Biochemist: How does the starting minibinder sit on its target, a bacterial VOC family protein?

The target sequence is: MIEQVIPVLRTRNAENASAWYARMGFRKEWEHRFEPSLPAFVSIVRDELRLFLSEHAGDAPGPALVYLRIQDLEAVAEAYDKEVVRQPWGANEVLLDDPDGNRVRVGWASK

The 74-residue binder starts as: DVEEIMEEIRALRRSLTPGGSYDDAYRAYIRLFIQYKESGGDSGDEDFEDLEREFLNALRRKYPRDFREYARQQ

A model of the two together, with the target as the first chain:
Amino acid sequence: MIEQVIPVLRTRNAENASAWYARMGFRKEWEHRFEPSLPAFVSIVRDELRLFLSEHAGDAPGPALVYLRIQDLEAVAEAYDKEVVRQPWGANEVLLDDPDGNRVRVGWASK
Amino acid sequence: DVEEIMEEIRALRRSLTPGGSYDDAYRAYIRLFIQYKESGGDSGDEDFEDLEREFLNALRRKYPRDFREYARQQ
């Protein structure tokens, strides 16, 4: 087991959120749901990046902000029909909002 | 080890009381489920599915109001 940080993001619909994150290369690793009418808890992964998506009301009352380091930033921008923004500190970023209002900053160092 | 985690789930189930918290019980279960998957556990395994069903039934019996409320939020 390796030490890591795994953000837990609240979602109203884990299938919808999973599909949204899949556009930048995340894939569903596993899902827990007792029954179809009950809340899901999902792990999604992209290389070394992992996020948990939770439909459970108590897990996160408000939207979060996460910063993702993804090298192929142009592919991310294209997938979400966004522009790569050059920041004053030298990073290139794509600024996204997921379906549940979580803010997703995708960045890589300037060339 | 998956067998040890399954026994921890059984112990969690036995520890549920009506005075406890549905959210705490569910959160504790999810943590054990994460460990199960990280240990290579197959959530489609028949023995695991039975264990999960038994845990769900215990949640329904101990926290029937909370359980109905969560189902409606879907």

Structural biologist: Its second helix lies across target strand residues Trp30, His32, Phe41 and Phe52, and reaches loop residues His56 and Asp59. Its third helix meets the target loop at Phe34 and Glu35, while its fourth helix and tail cover target Ser37 to Pro39. All the structures and changes in binding here are predictions, not measurements.

Biochemist: Call the best binder so far the template. What if its tyrosine 26 goes to phenylalanine, phenylalanine 33 to serine and leucine 56 to isoleucine?

Structural biologist: On the target, the first touches His56, the second Trp30 and His32, and the third Phe34 and Glu35. The predicted effect is strongly negative. No reliable pose emerges, so contacts cannot tell us which replacement is responsible.

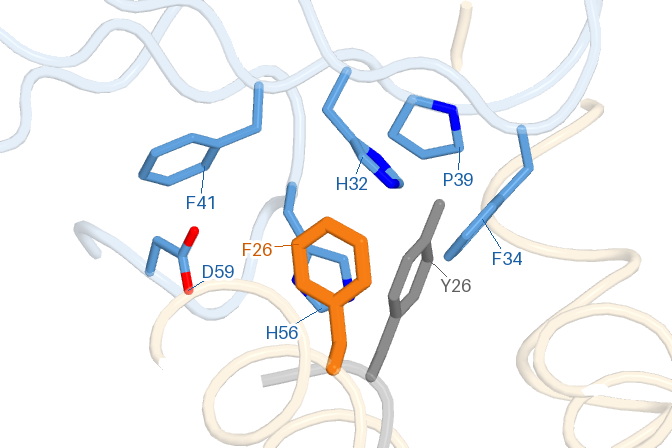
Tyrosine 26 to phenylalanine, old side chain gray and new orange, with target residues including Phe34 and His56 in blue. Dashes in these pictures mark polar contacts in a single prediction; a bond that most other predictions lack is treated as absent in the text.

Biochemist: And leucine 56 to tyrosine alone?

Structural biologist: This third-helix leucine rests against target Phe34 and Glu35. The prediction is essentially unchanged, so the template stays. Tyrosine adds target Leu38 and a hydrogen bond to Glu35, but binder Leu59 loses target Phe34, perhaps cancelling the gain.

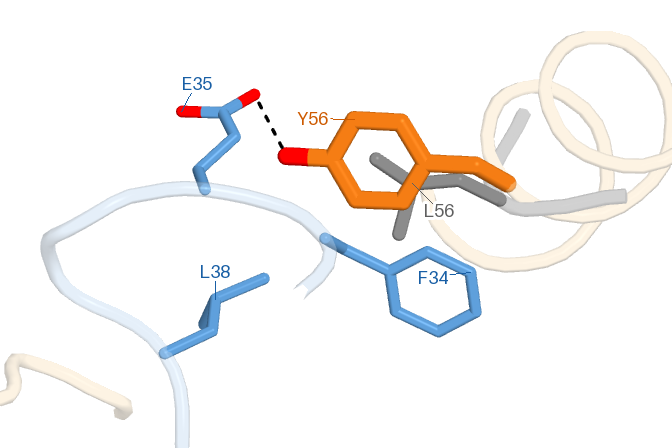
Leucine 56 to tyrosine beside target Phe34, Glu35 and Leu38.

Biochemist: What about phenylalanine 33 to tyrosine with tyrosine 70 to glutamate?

Structural biologist: Phe33 covers target Trp30 and His32; Tyr70, in the fourth helix, touches target Pro39. This design comes out ahead in the prediction and becomes the template. Those contacts persist, and Glu70 also reaches target His56, a plausible partner for a carboxylate. Either replacement could be responsible.

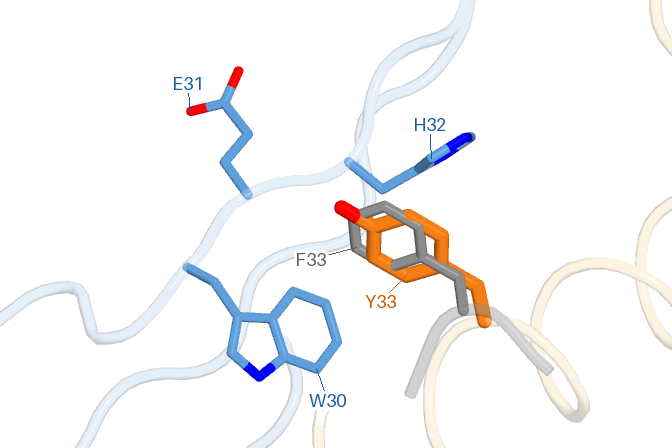
Phenylalanine 33 to tyrosine beside target Trp30 and His32.

Biochemist: Tyrosine 29 to lysine, phenylalanine 55 to valine and arginine 72 to valine?

Structural biologist: Both rings touch target Phe34, Tyr29 also meets target His32, and Arg72 has no lasting partner. The predicted effect is negative. Lys29 misses His32, and binder Glu52 loses Phe34. The aromatic pair probably covers this patch more fully.

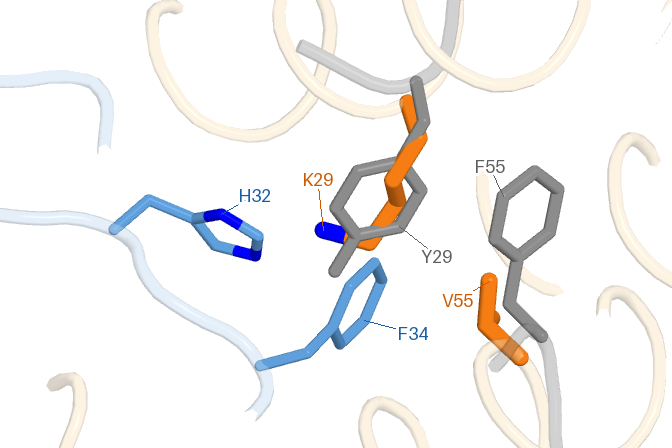
Tyrosine 29 to lysine and phenylalanine 55 to valine near target His32 and Phe34.

Biochemist: How about aspartate 23 to threonine and arginine 72 to tyrosine?

Structural biologist: Asp23 only grazes target His56, and Arg72 is outside the interface. The prediction stays level, and the template is kept. Neither new residue holds a target contact, which likely explains it.

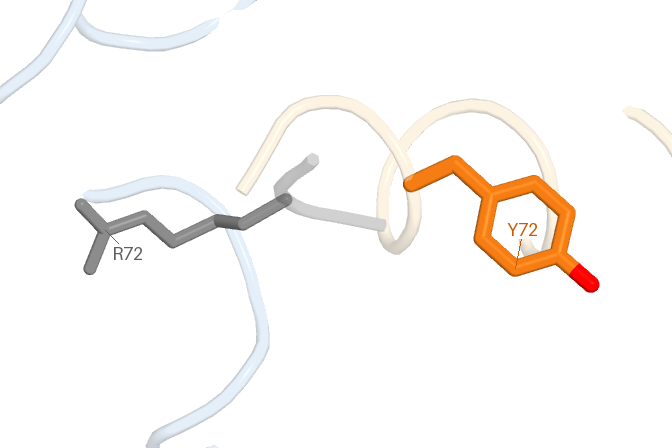
Arginine 72 to tyrosine, with the old binder overlaid on the new pose and no target residue near enough to draw.

Biochemist: Arginine 27 to leucine with leucine 56 to isoleucine?

Structural biologist: Arg27 brushes target Gly58 and Asp59, while Leu56 meets target Phe34 and Glu35. This design is less likely to bind, by the model. Leu27 touches target His56 and Asp59, Ile56 trades Glu35 for target Leu38, and binder Leu59 loses Phe34. Removing a positive charge near Asp59 may contribute.

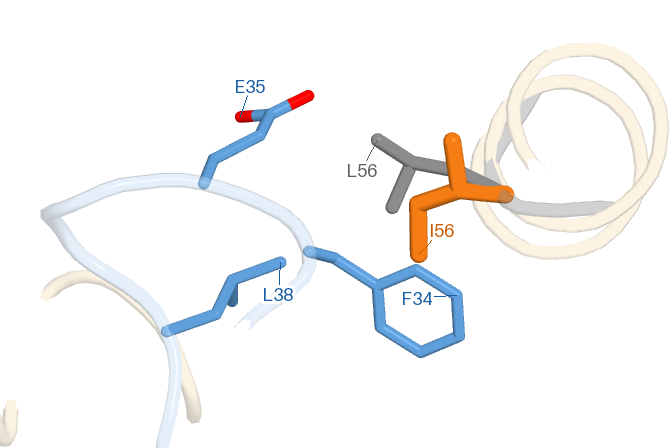
Leucine 56 to isoleucine near target Phe34, Glu35 and Leu38.

Biochemist: What does isoleucine 34 to leucine do?

Structural biologist: Ile34, in the second helix, nestles among target Trp30, Phe41 and Phe52. The replacement comes out behind in the prediction. Leucine loses Phe41 despite being the same size, suggesting that this aromatic patch is sensitive to where a side chain branches.

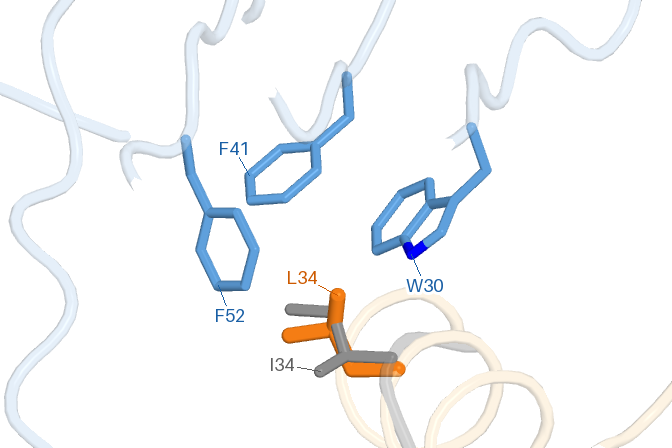
Isoleucine 34 to leucine among target Trp30, Phe41 and Phe52.

Biochemist: And isoleucine 34 to leucine together with tyrosine 29 to histidine and glutamate 38 to serine?

Structural biologist: Ile34 fills that patch, Tyr29 meets target His32 and Phe34, and Glu38 skims target Met1. The predicted effect is negative. His29 and Ser38 keep those partners, but Leu34 again misses target Phe41, which may be enough to explain it. Binder Glu52 also loses Phe34.

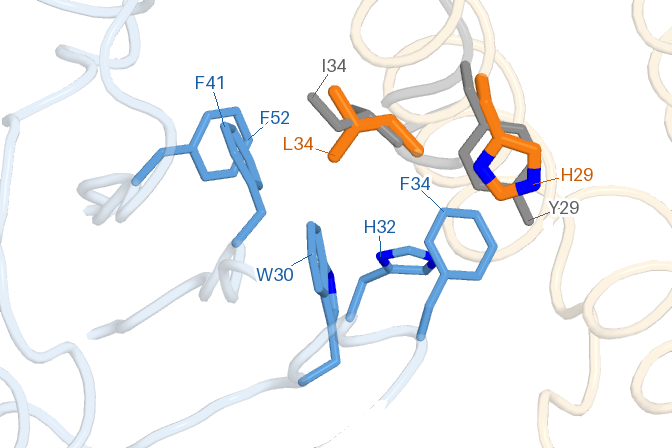
Isoleucine 34 to leucine and tyrosine 29 to histidine near target Trp30, His32, Phe34 and Phe41.

Biochemist: What about tyrosine 26 to arginine?

Structural biologist: In the template, this second-helix tyrosine touches target Phe34 and His56 and hydrogen-bonds to the Pro39 backbone. The design is more likely to bind, by the model, and becomes the template. Arg26 keeps His56 and forms a salt bridge with target Asp59. Pairing that charge apparently outweighs the lost contacts.

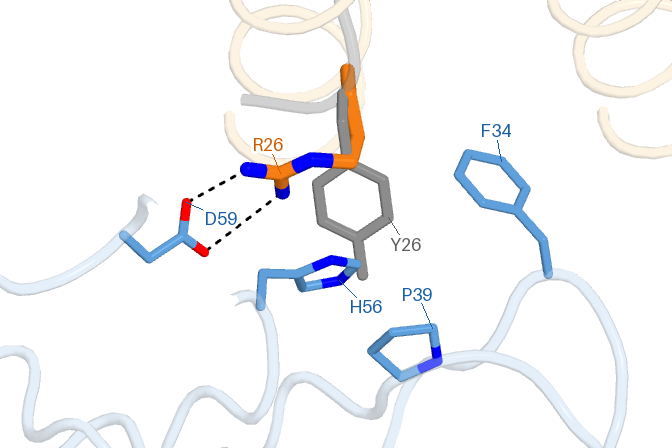
Tyrosine 26 to arginine near target Phe34, Pro39, His56 and Asp59.

Biochemist: Tyrosine 33 to histidine?

Structural biologist: Tyr33 spans target Trp30 and His32. The design falls far behind in the prediction. His33 loses Trp30, and binder Tyr29 loses His32, although Arg26 gains a hydrogen bond to target His56. The smaller, more polar ring probably cannot cover the tryptophan.

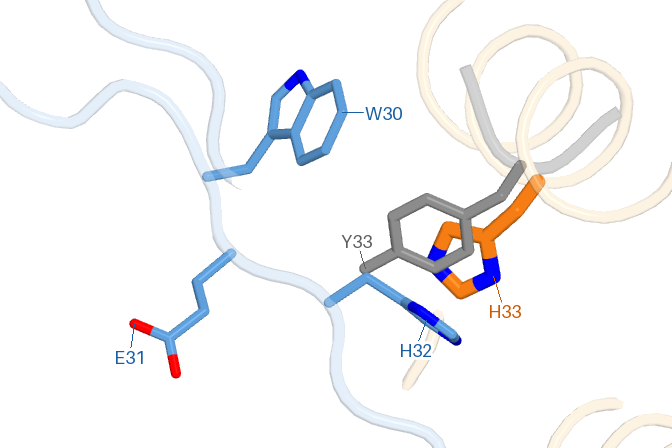
Tyrosine 33 to histidine beside target Trp30 and His32.

Biochemist: Suppose tyrosine 33 goes to threonine, glutamate 38 to tyrosine and glutamate 70 to glutamine?

Structural biologist: Tyr33 covers target Trp30 and His32, Glu38 grazes target Met1, and Glu70 touches target Pro39 and hydrogen-bonds to His56. The predicted effect is negative. Tyr38 makes hydrogen bonds to target Glu29, Trp30, Ser43 and Arg50, but Thr33 only skims His32 and Gln70 loses His56. The new bonds seem not to repay those losses.

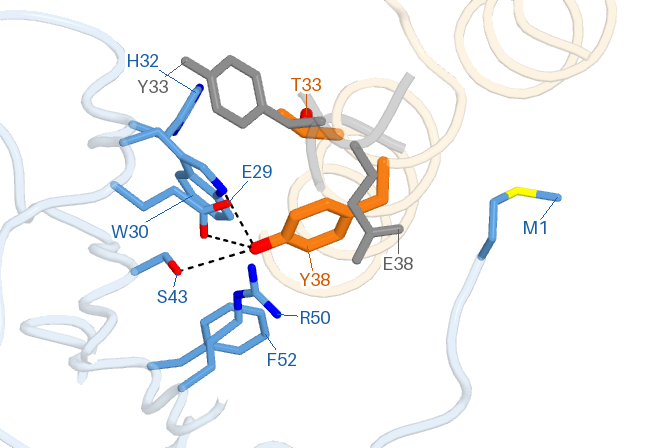
Glutamate 38 to tyrosine and tyrosine 33 to threonine near target Glu29, Trp30, His32, Ser43 and Arg50.

Biochemist: Tyrosine 33 to lysine, glutamate 70 to glutamine and glutamine 74 to isoleucine?

Structural biologist: The first two sit as just described, and the terminal Gln74 touches target Pro39. By the model, this design is much less likely to bind. Lys33 hydrogen-bonds to target His32 but leaves Trp30, binder Glu52 loses its His32 bond, and Gln70 hardly reaches the target. Ile74 adds target Leu38. Uncovering Trp30 is again a plausible cost.

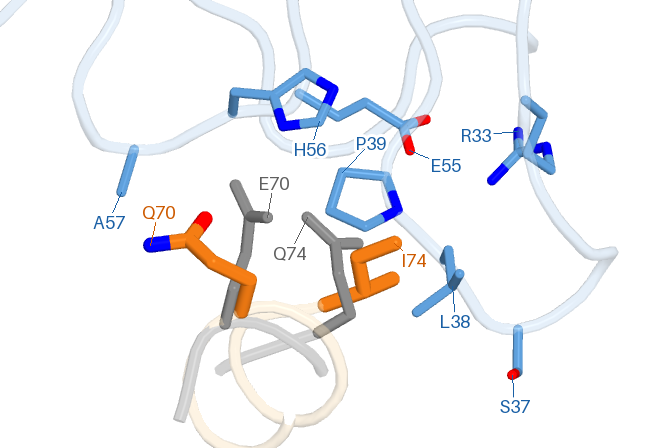
Glutamine 74 to isoleucine and glutamate 70 to glutamine near target Leu38, Pro39 and His56.

Biochemist: Glutamate 52 to aspartate, leucine 56 to alanine and phenylalanine 67 to tryptophan?

Structural biologist: Glu52 hydrogen-bonds to target His32 and touches Phe34, Leu56 meets target Phe34 and Glu35, and Phe67 rests on target Leu38. The predicted effect is positive, and all three enter the template. Asp52 keeps just the hydrogen bond and Ala56 just Phe34, while Trp67 spans Leu38 and Phe34. The larger ring may complement the smaller side chains, though no replacement is isolated.

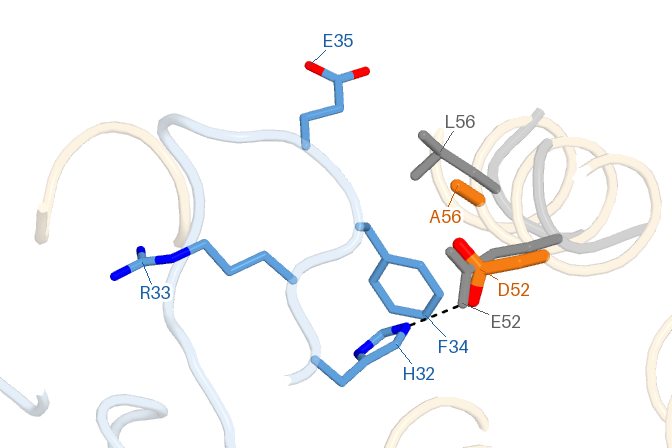
Glutamate 52 to aspartate and leucine 56 to alanine near target His32, Phe34 and Glu35.

Biochemist: Then aspartate 52 to valine?

Structural biologist: Asp52 supplies that bond to target His32. The prediction hardly moves, so aspartate stays. Valine only brushes the target, but binder Tyr29 now hydrogen-bonds to His32, possibly compensating.

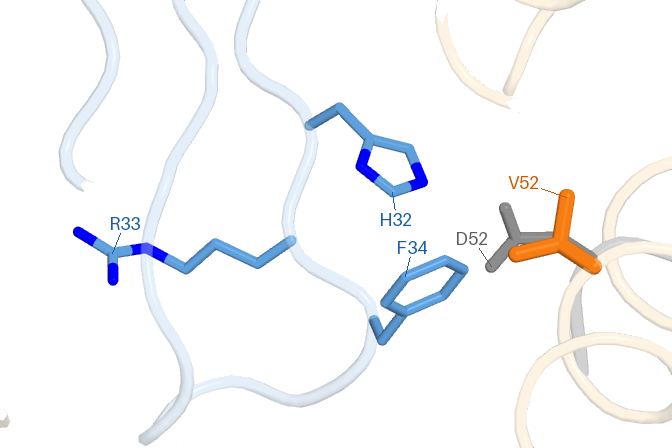
Aspartate 52 to valine near target His32 and Phe34.

Biochemist: Arginine 26 to glutamate, arginine 27 to serine and isoleucine 30 to methionine?

Structural biologist: Both arginines now form salt bridges with target Asp59, and Ile30 lies against target His32 and Phe41. This design comes out behind in the prediction. Met30 keeps those partners and Glu26 hydrogen-bonds to target His56, but binder Glu70 loses its bond there and both salt bridges vanish. Lost charge pairing is a likely cause.

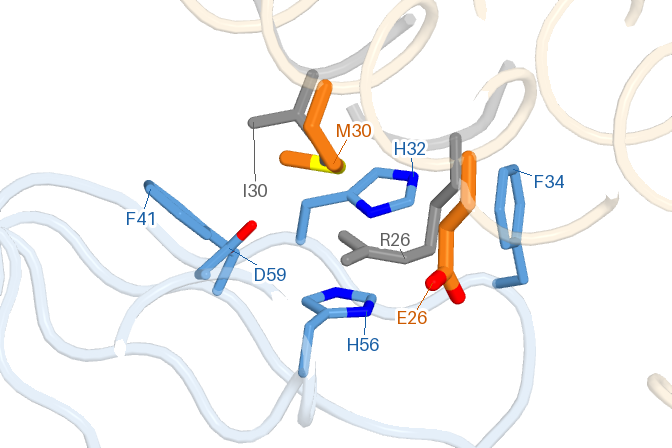
Isoleucine 30 to methionine and arginine 26 to glutamate near target His32, Phe41, His56 and Asp59.

Biochemist: What of arginine 26 to serine, isoleucine 30 to phenylalanine and tyrosine 33 to methionine?

Structural biologist: Arg26 meets target His56 and Asp59, while Ile30 and Tyr33 cover the target strands. The predicted effect is strongly negative. Phe30 adds target Phe34 and His56, and Met33 retains target Trp30 and His32, but Ser26 loses contact and binder Arg27 lets go of Asp59. Extra bulk apparently cannot make up for the missing salt bridges and tyrosine ring.

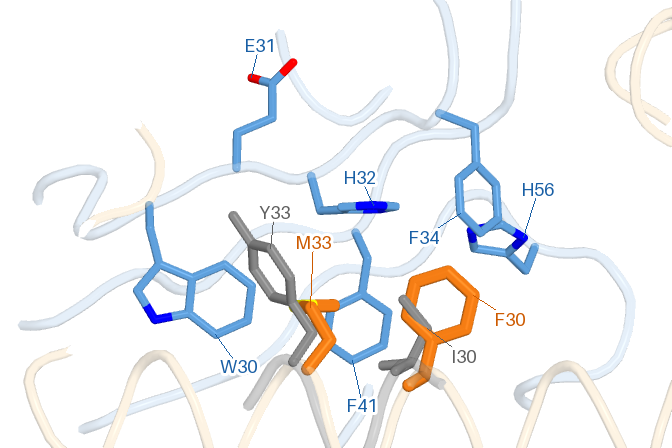
Isoleucine 30 to phenylalanine and tyrosine 33 to methionine near target Trp30, His32, Phe34 and Phe41.

Biochemist: Leucine 59 to valine and glutamate 70 to aspartate?

Structural biologist: Leu59, in the third helix, touches target Phe34; Glu70 meets target Pro39 and His56. The model makes this design less likely to bind. Asp70 keeps Pro39 and the His56 hydrogen bond, whereas Val59 loses Phe34. Despite contacts gained elsewhere, valine may simply be too short.

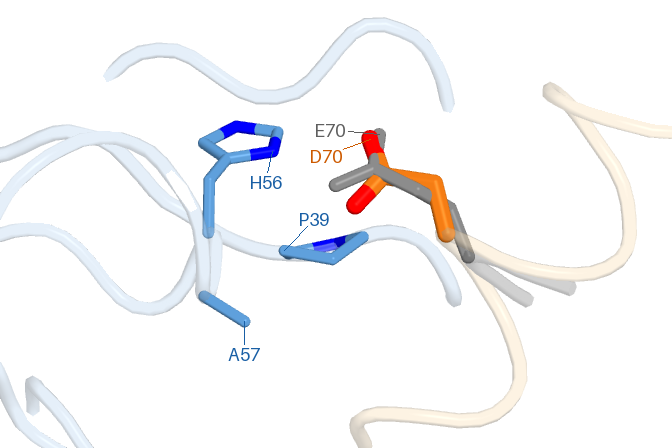
Glutamate 70 to aspartate beside target Pro39 and His56.

Biochemist: Leucine 59 to asparagine, alanine 71 to glycine and glutamine 74 to tryptophan?

Structural biologist: Leu59 meets target Phe34, Ala71 grazes target Leu38, and Gln74 hydrogen-bonds to target Glu55 and the Leu38 backbone. The design comes out far behind in the prediction. The binder shifts, Asn59 and Gly71 lack steady partners, and Trp74 lands on target Arg10 and Arg12. Lost anchors and a helix-loosening glycine could both contribute.

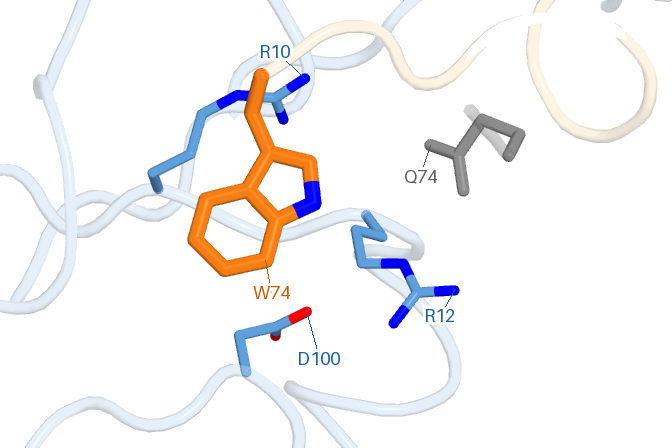
Glutamine 74 to tryptophan near target Arg10 and Arg12, with the old binder overlaid on the new pose.

Biochemist: Alanine 56 to glycine and glutamine 73 to aspartate?

Structural biologist: Ala56 touches target Phe34, and Gln73 skims target Ala57. The predicted effect is neutral, leaving the template in place. Gly56 scarcely reaches Phe34 and Asp73 has no lasting partner, suggesting that the old contacts matter little.

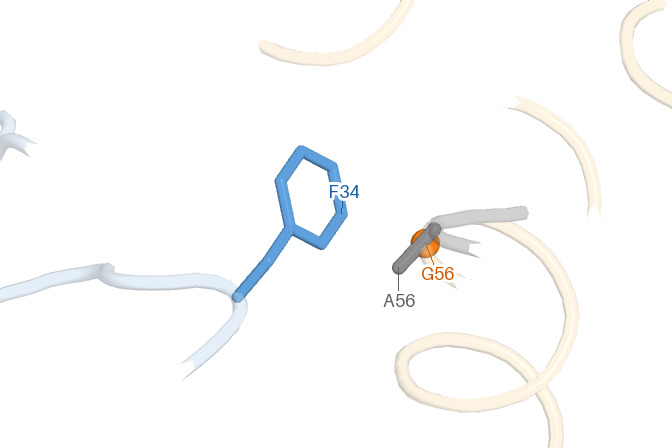
Alanine 56 to glycine beside target Phe34.

Biochemist: Which design is best overall?

Structural biologist: The template carrying Arg26, Tyr33, Asp52, Ala56, Trp67 and Glu70. It comes out far ahead of the start in the prediction, with a confidently modelled interface.

Its sequence is: DVEEIMEEIRALRRSLTPGGSYDDARRAYIRLYIQYKESGGDSGDEDFEDLDREFANALRRKYPRDWREEARQQ

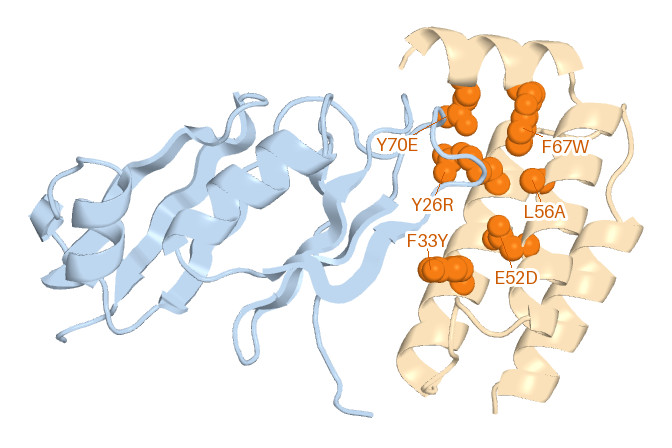
The final complex, with the target pale blue, the binder pale orange and side chains that differ from the start as orange spheres.

Biochemist: So what does this target want from a binder?

Structural biologist: The predictions favor a large aromatic ring at binder position 33 over target Trp30 and His32, isoleucine at 34 reaching target Phe41, and arginines at 26 and 27 facing target Asp59. On evidence from combined replacements, they also favor binder Tyr29, Phe55, Leu59 and Trp67 around target Phe34, with binder Glu70 at target His56 and Gln74 along the target loops. Binder positions 23, 52, 56, 72 and 73 appear more tolerant. They argue against shrinking residue 33 or 59, changing the branching at 34, or removing the positive charges, even when new contacts appear elsewhere.